# Mutating a minibinder against outer membrane porin F

The target is outer membrane porin F from Kordia, possibly a single domain of it: MKKLNFILILSCFFFVGKVFSQDHSEKIDALAEQLKFKSSISLELKKESVDVLDTIANILKTTSYTYNIESHSGMRGKSSDNLIKTQKRAIIIKKALVKRGINPSRLNTVGFGETSPKTSMPNTRGRSWNERIELIKKE

The starting design is an 82-residue minibinder: MAEWRKIGKIVEIEADTRMFVAQDINNPDYLLLVVQIKDDGNLYVNAYPIDKDGKVLGPPKEQFELPASKDKPEDVIKKLNE

Modelled complex:
Amino acid sequence: MKKLNFILILSCFFFVGKVFSQDHSEKIDALAEQLKFKSSISLELKKESVDVLDTIANILKTTSYTYNIESHSGMRGKSSDNLIKTQKRAIIIKKALVKRGINPSRLNTVGFGETSPKTSMPNTRGRSWNERIELIKKE
Amino acid sequence: MAEWRKIGKIVEIEADTRMFVAQDINNPDYLLLVVQIKDDGNLYVNAYPIDKDGKVLGPPKEQFELPASKDKPEDVIKKLNE
Repeated sequence: MKKLNFILILSCFFFVGKVFSQDHSEKIDALAEQLKFKSSISLELKKESVDVLDTIANILKTTSYTYNIESHSGMRGKSSDNLIKTQKRAIIIKKALVKRGINPSRLNTVGFGETSPKTSMPNTRGRSWNERIELIKKE
Repeated sequence: MAEWRKIGKIVEIEADTRMFVAQDINNPDYLLLVVQIKDDGNLYVNAYPIDKDGKVLGPPKEQFELPASKDKPEDVIKKLNE
């Protein structure tokens, strides 16, 4: 008796248990505001940002959206230096999320330098608020 | 009508990120192009308006992707001129 068994394994290797879930934009916005670098010129994250990045990464794992990591600065210094600084900071945030298991193809980085201020206040408090990271959902 | 050409040299700011300047040959306008090599090899490009002295004048005017097969500065310029 000849046995030629072609076992066609329909493996749904990928269980798509997609729930139409919220994108959690409000939570991500609040968490991203807590991401801080050690100083206005530093490329090192404050220690407190570690737990924040863990929480962001866990939220990102529940969806498949793509995000822009947008970095902004105050107006002190040359605008070209601020653009480079913010681009490097955005890359640092991307690398930190990738280290936490986020697919890098989901994350774009954009440095804005000083060109998109959140507030026009011309004092130290206003400049501190403009030093920020944002995670913007993309379509 | 804008017609962009690369001027100056390419500056590497990270292993996966380069910058160069484009000048409009028809107008006194400049773009700073920040080109990132993504993990799939494709490029993500942001074009920032700058003045002749290199001051960044605003957020990106243009953002686009290029496939890995079009990874040269000339390909970025060609895309801008489309």

The target site includes a helical face running from Ser79 to Lys95, a strand from Asn108 to Gly111, and the loop that follows. The binder meets it with β-strands and loops. All structures and binding outcomes here are computed, not measured. Each mutant is compared with the parent sequence, the best design up to that point.

## 1. E14D and V34I

With E14D in binder strand 2 and V34I in strand 4, the mutant comes out ahead in the prediction. Glu14 lay against target Lys88 and Ile91; the shorter Asp keeps Ile91 and forms a salt bridge with Lys95. Ile34, a carbon larger than Val, retains target Gln87 and also reaches Leu83. Either the charge pairing or the added hydrophobic contact could account for the gain. Both mutations enter the parent sequence.

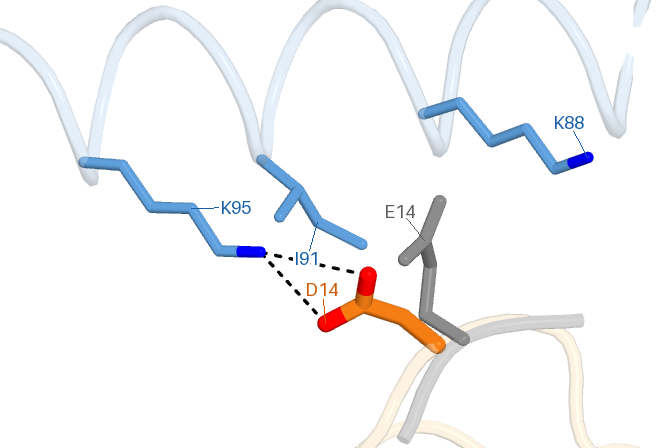
E14D is shown with the old side chain in gray, the new one in orange, and target Lys88, Ile91 and Lys95 in blue. Only one of the repeated predictions is pictured each time, with dashes for its possible hydrogen bonds; a bond that most other predictions lack is treated as absent in the text.

## 2. Y48I and V56L

Y48I in strand 5, combined with V56L in a loop, is strongly disfavored by the calculation, which finds no reliable bound arrangement. Binder Tyr48 had packed against target Leu83 and hydrogen-bonded to the Gly111 backbone, while Val56 nestled against Ser79, Ser80 and Leu83. Ile lacks the ring and hydroxyl of Tyr, and Leu may crowd the space Val filled. Neither is kept.

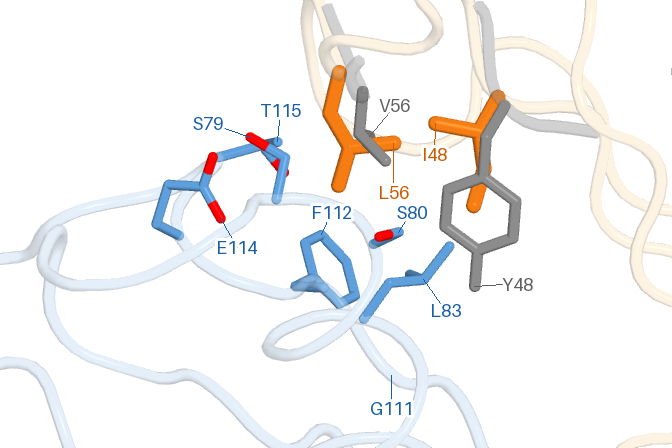
V56L and Y48I are shown near target Ser79, Leu83 and Gly111.

## 3. T17W and I34N

The mutant carrying T17W in strand 3 and I34N in strand 4 scores far below the parent sequence. No convincing complex forms. Binder Thr17 had touched target Ile91, where Trp may be too bulky, and Asn puts a polar amide where Ile34 covered Leu83 and Gln87. Either could be responsible.

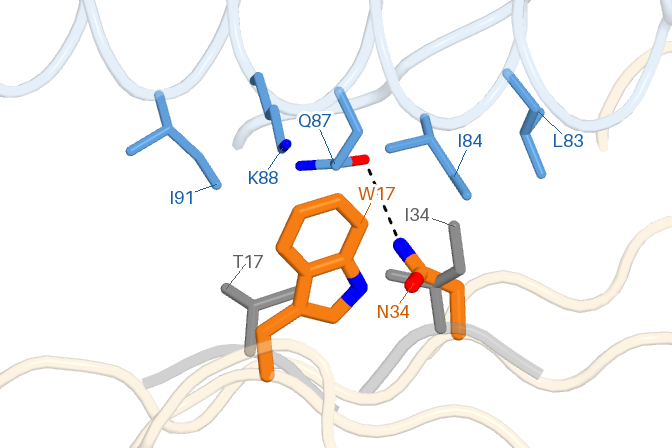
T17W and I34N are shown with target Leu83, Gln87 and Ile91.

## 4. V11K and D40N

Computed binding goes up with V11K in strand 2 and D40N in a loop. Neither position holds a steady contact with the target, before or after. Elsewhere, binder Lys38 gains hydrogen bonds to the target's Ser105 backbone and Asn108, while binder Gln36 loses its bond to Gln87. The effect appears indirect, perhaps arising from the more positive charge or a small shift in position. Both mutations are carried forward.

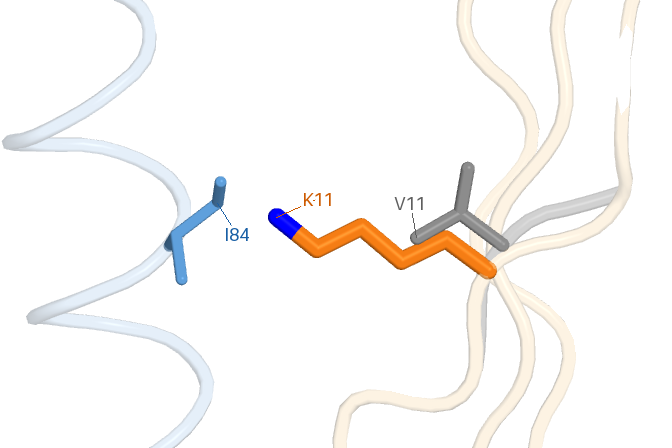
V11K is shown with target Ile84.

## 5. I13V

I13V, in strand 2, comes out behind in the prediction. Binder Ile13 rested against target Gln87, whereas Val touches Lys88 instead. The smaller side chain probably fills the space along the helix less well, and Ile stays.

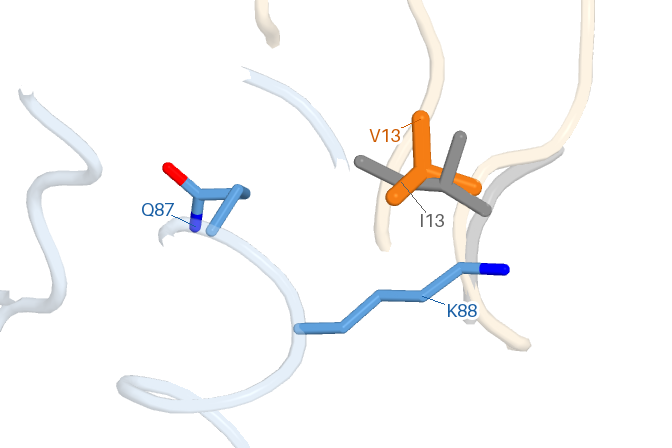
I13V is shown beside target Gln87 and Lys88.

## 6. K38R and Y48K

When K38R in strand 4 accompanies Y48K in strand 5, computed binding drops sharply. The model cannot place this binder with confidence. Arg preserves the charge of Lys38, which bonded to target Ser105 and Asn108. Y48K is more drastic, putting a flexible, charged chain where a ring lay against target Leu83 and Gly111. It is the likelier cause, though this pair cannot establish that.

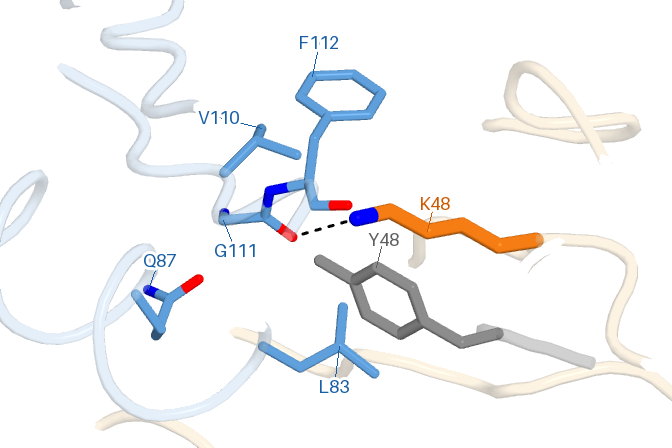
Y48K is shown with target Leu83, Val110 and Gly111.

## 7. Y44F

Y44F, in strand 5, is favored by the calculation. Removing the hydroxyl costs a hydrogen bond to target Asn68, but the ring keeps its contact with Asn108 and now meets Val110. Binder Ile13 also picks up target Lys88. Nonpolar packing on the target strand seems to be worth more than the lost bond. Phe44 joins the parent sequence.

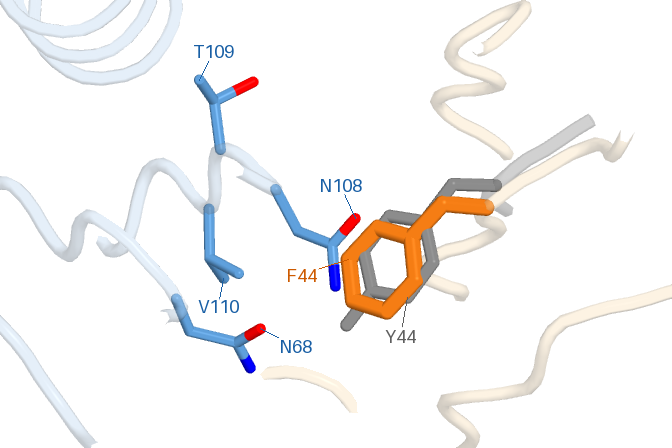
Y44F is shown with target Asn68, Asn108 and Val110.

## 8. F44Q

At the same position, F44Q scores far below the parent sequence. No dependable binding geometry remains. Gln offers hydrogen bonding but no broad, flat face to lay against target Asn108 and Val110. Since this is the only mutation, the result points to the importance of the ring shared by Phe and Tyr.

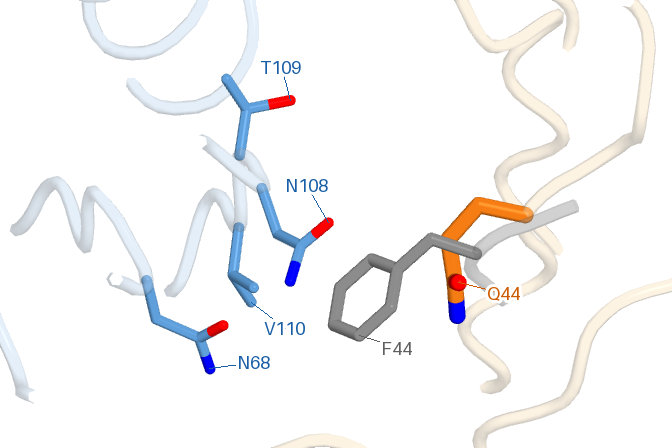
F44Q is shown near target Asn108 and Val110.

## 9. D14E and F44E

D14E in strand 2 with F44E in strand 5 falls far behind in the prediction. The complex is again too uncertain to describe. Lengthening binder Asp14 may disturb its salt bridge with target Lys95, but the starting design tolerated Glu there. Suspicion therefore falls mainly on Glu44, which replaces the ring with a charge beside hydrophobic target Val110.

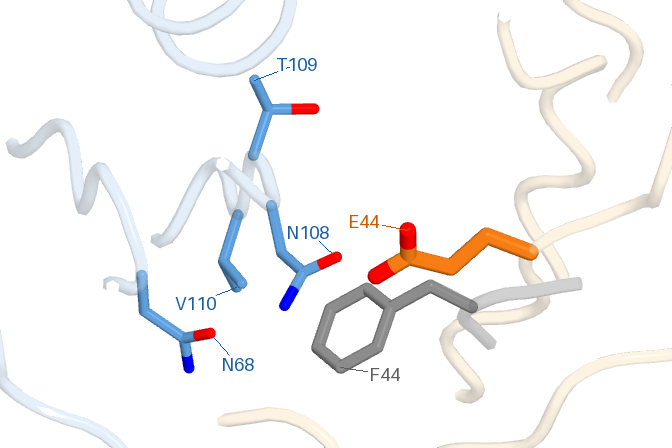
F44E is shown with target Asn68, Asn108 and Val110.

## 10. P59T

Computed binding goes down with the loop mutation P59T. Thr touches target Phe112 and Thr115 just as Pro did, although binder Ile13 loses Lys88. The local contacts do not explain the decline; Pro may help by stiffening the loop, and it is retained.

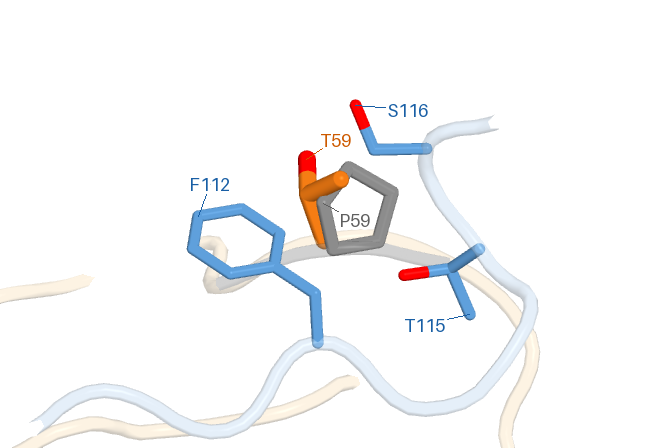
P59T is shown beside target Phe112 and Thr115.

## 11. K55L and V56F

The adjacent loop mutations K55L and V56F are heavily disfavored by the calculation. The binder has no well-defined placement. Its Lys55 only grazed target Ser79, whereas Val56 made a backbone hydrogen bond to Ser79 and packed against it and Leu83. Phe may be too large for this spot, consistent with mutant 2, although neither mutant changes Val56 alone.

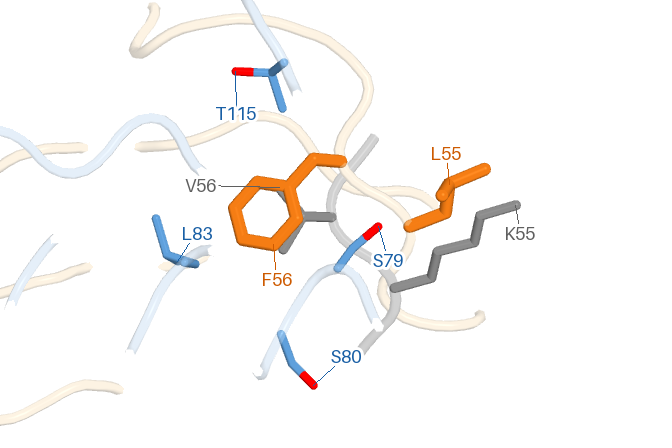
V56F and K55L are shown near target Ser79, Ser80 and Leu83.

## 12. K38R

On its own, K38R in strand 4 scores below the parent sequence. Arg keeps the hydrogen bonds to target Ser105 and Asn108 but no longer packs against Ser105. Binder Gln36 regains its bond to Gln87, yet Ile13, Phe44 and Tyr48 lose target Lys88, Val110 and Gly111, respectively. The larger guanidinium group may nudge the binder out of its close fit. This milder setback suggests that Y48K contributed much of the loss in mutant 6.

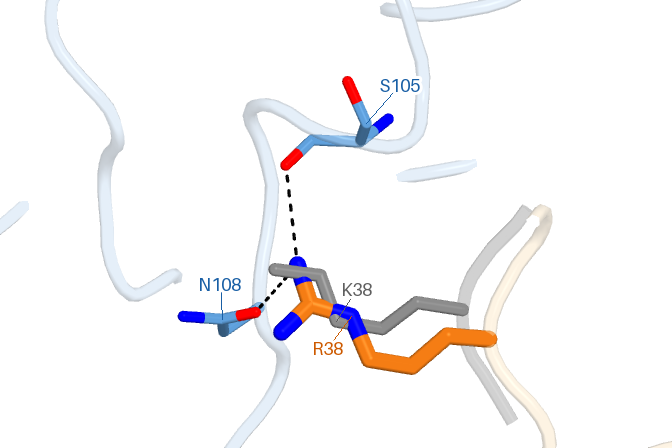
K38R is shown with target Ser105 and Asn108.

## 13. K11E and L32M

K11E in strand 2 and L32M in strand 4 leave computed binding essentially unchanged. Binder Lys11 only brushed target Ile84, and Glu makes no lasting contact; Met32, like Leu, skims Leu83. Binder Ile13 loses Lys88. Both mutated positions seem peripheral, and the tolerated charge reversal argues against positive charge at position 11 explaining mutant 4. The parent sequence stands.

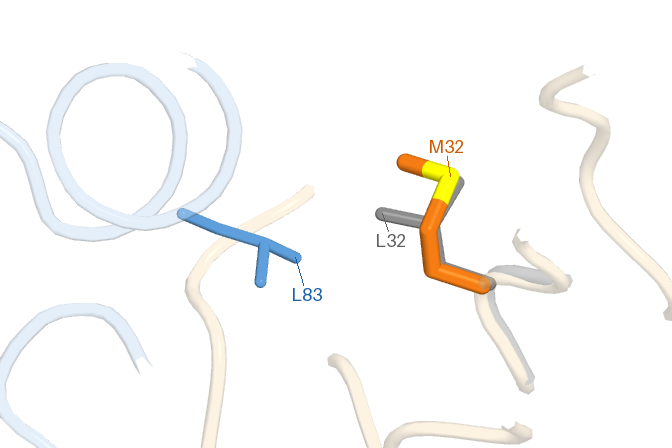
L32M is shown beside target Leu83.

## 14. F44L and K55M

With F44L in strand 5 and K55M in a loop, the mutant comes out far behind in the prediction. Leu44 touches target Asn108 but misses Val110, while Met55 remains at the fringe of Ser79. Binder Leu32 gains Leu83, but Ile13 loses Lys88, Lys38 its bond to Asn108, and Tyr48 its packing on Gly111. Hydrophobicity alone may be insufficient at position 44, though a contribution from K55M cannot be excluded.

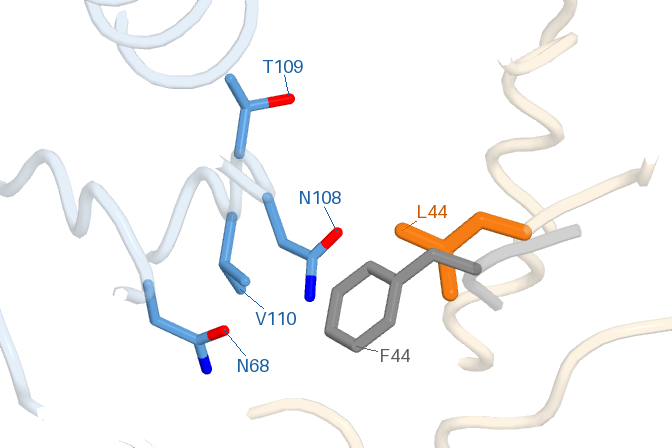
F44L is shown with target Asn108 and Val110.

## 15. Y48M and Q63M

The calculation disfavors Y48M in strand 5 paired with Q63M in strand 6. Met48 still covers target Leu83 but gives up both the packing and the hydrogen bond at Gly111. Met63 trades a hydrogen bond to target Asn68 for contact with Val110. The added nonpolar contact apparently does not repay these losses, and neither mutation is kept.

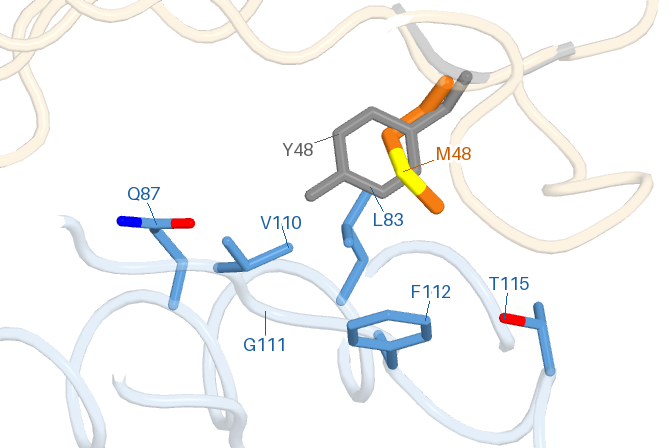
Y48M is shown with target Leu83 and Gly111.

## 16. F44I and Y48Q

Computed binding falls steeply with F44I and Y48Q, both in strand 5. No credible complex emerges. The mutant lacks both the ring that covered target Asn108 and Val110 and the ring that spanned Leu83 and Gly111. Their separate effects are unknown here, but the result fits the earlier replacements of these rings.

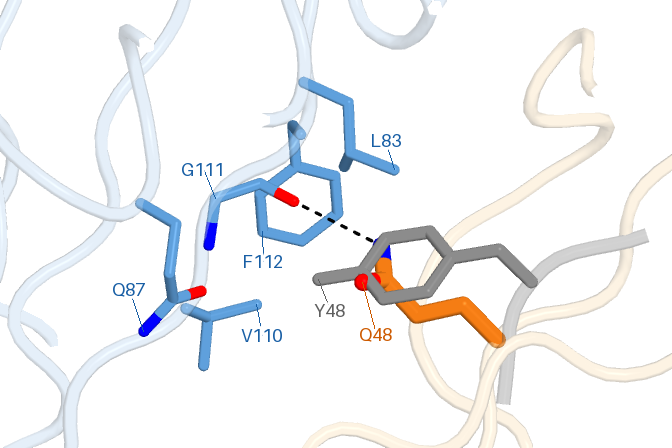
Y48Q is shown near target Leu83, Val110 and Gly111.

## What the target wants from a binder

The best design is mutant 7, which carries V11K, E14D, V34I, D40N and Y44F. It scores far above the starting design, and its interface is predicted with confidence.

Its sequence is: MAEWRKIGKIKEIDADTRMFVAQDINNPDYLLLIVQIKDNGNLFVNAYPIDKDGKVLGPPKEQFELPASKDKPEDVIKKLNE

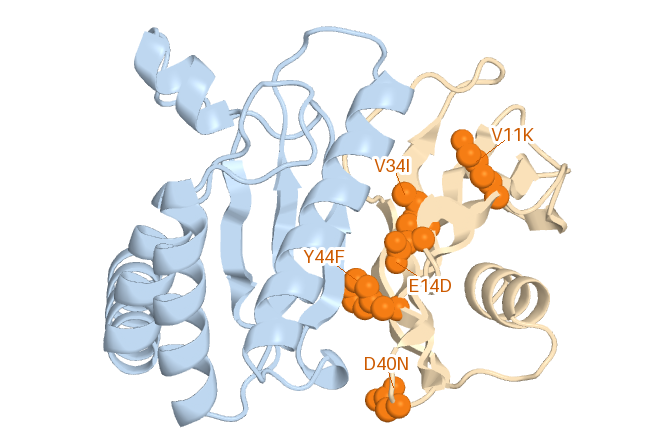
The whole final complex is shown with the target in pale blue, the binder in pale orange, and side chains that differ from the start as orange spheres.

The predictions favor aromatic side chains at binder positions 44 and 48. Phe44 covers target Asn108 and Val110, and Tyr48 spans Leu83 and Gly111 while bonding to the backbone. The evidence is more direct for position 44, since Tyr48 is never mutated alone.

Along the target helix, they favor Ile13 beside Lys88, Ile34 against Leu83 and Gln87, and compact Val56 at Ser79. Pro59 suits the contact with target Phe112 and Thr115. Polar anchors complete the modelled interface: binder Asp14 pairs with Lys95, Gln36 bonds to Thr109, Lys38 to Ser105 and Asn108, and Gln63 to Asn68. Binder positions 11 and 32 appear more forgiving.

The calculations argue against replacing either ring with a polar, charged or aliphatic side chain, shortening Ile13, or exchanging Lys38 for Arg or Pro59 for Thr. More tentatively, because the evidence comes from paired mutations, they disfavor extra bulk at positions 17 and 56 and a polar residue at 34.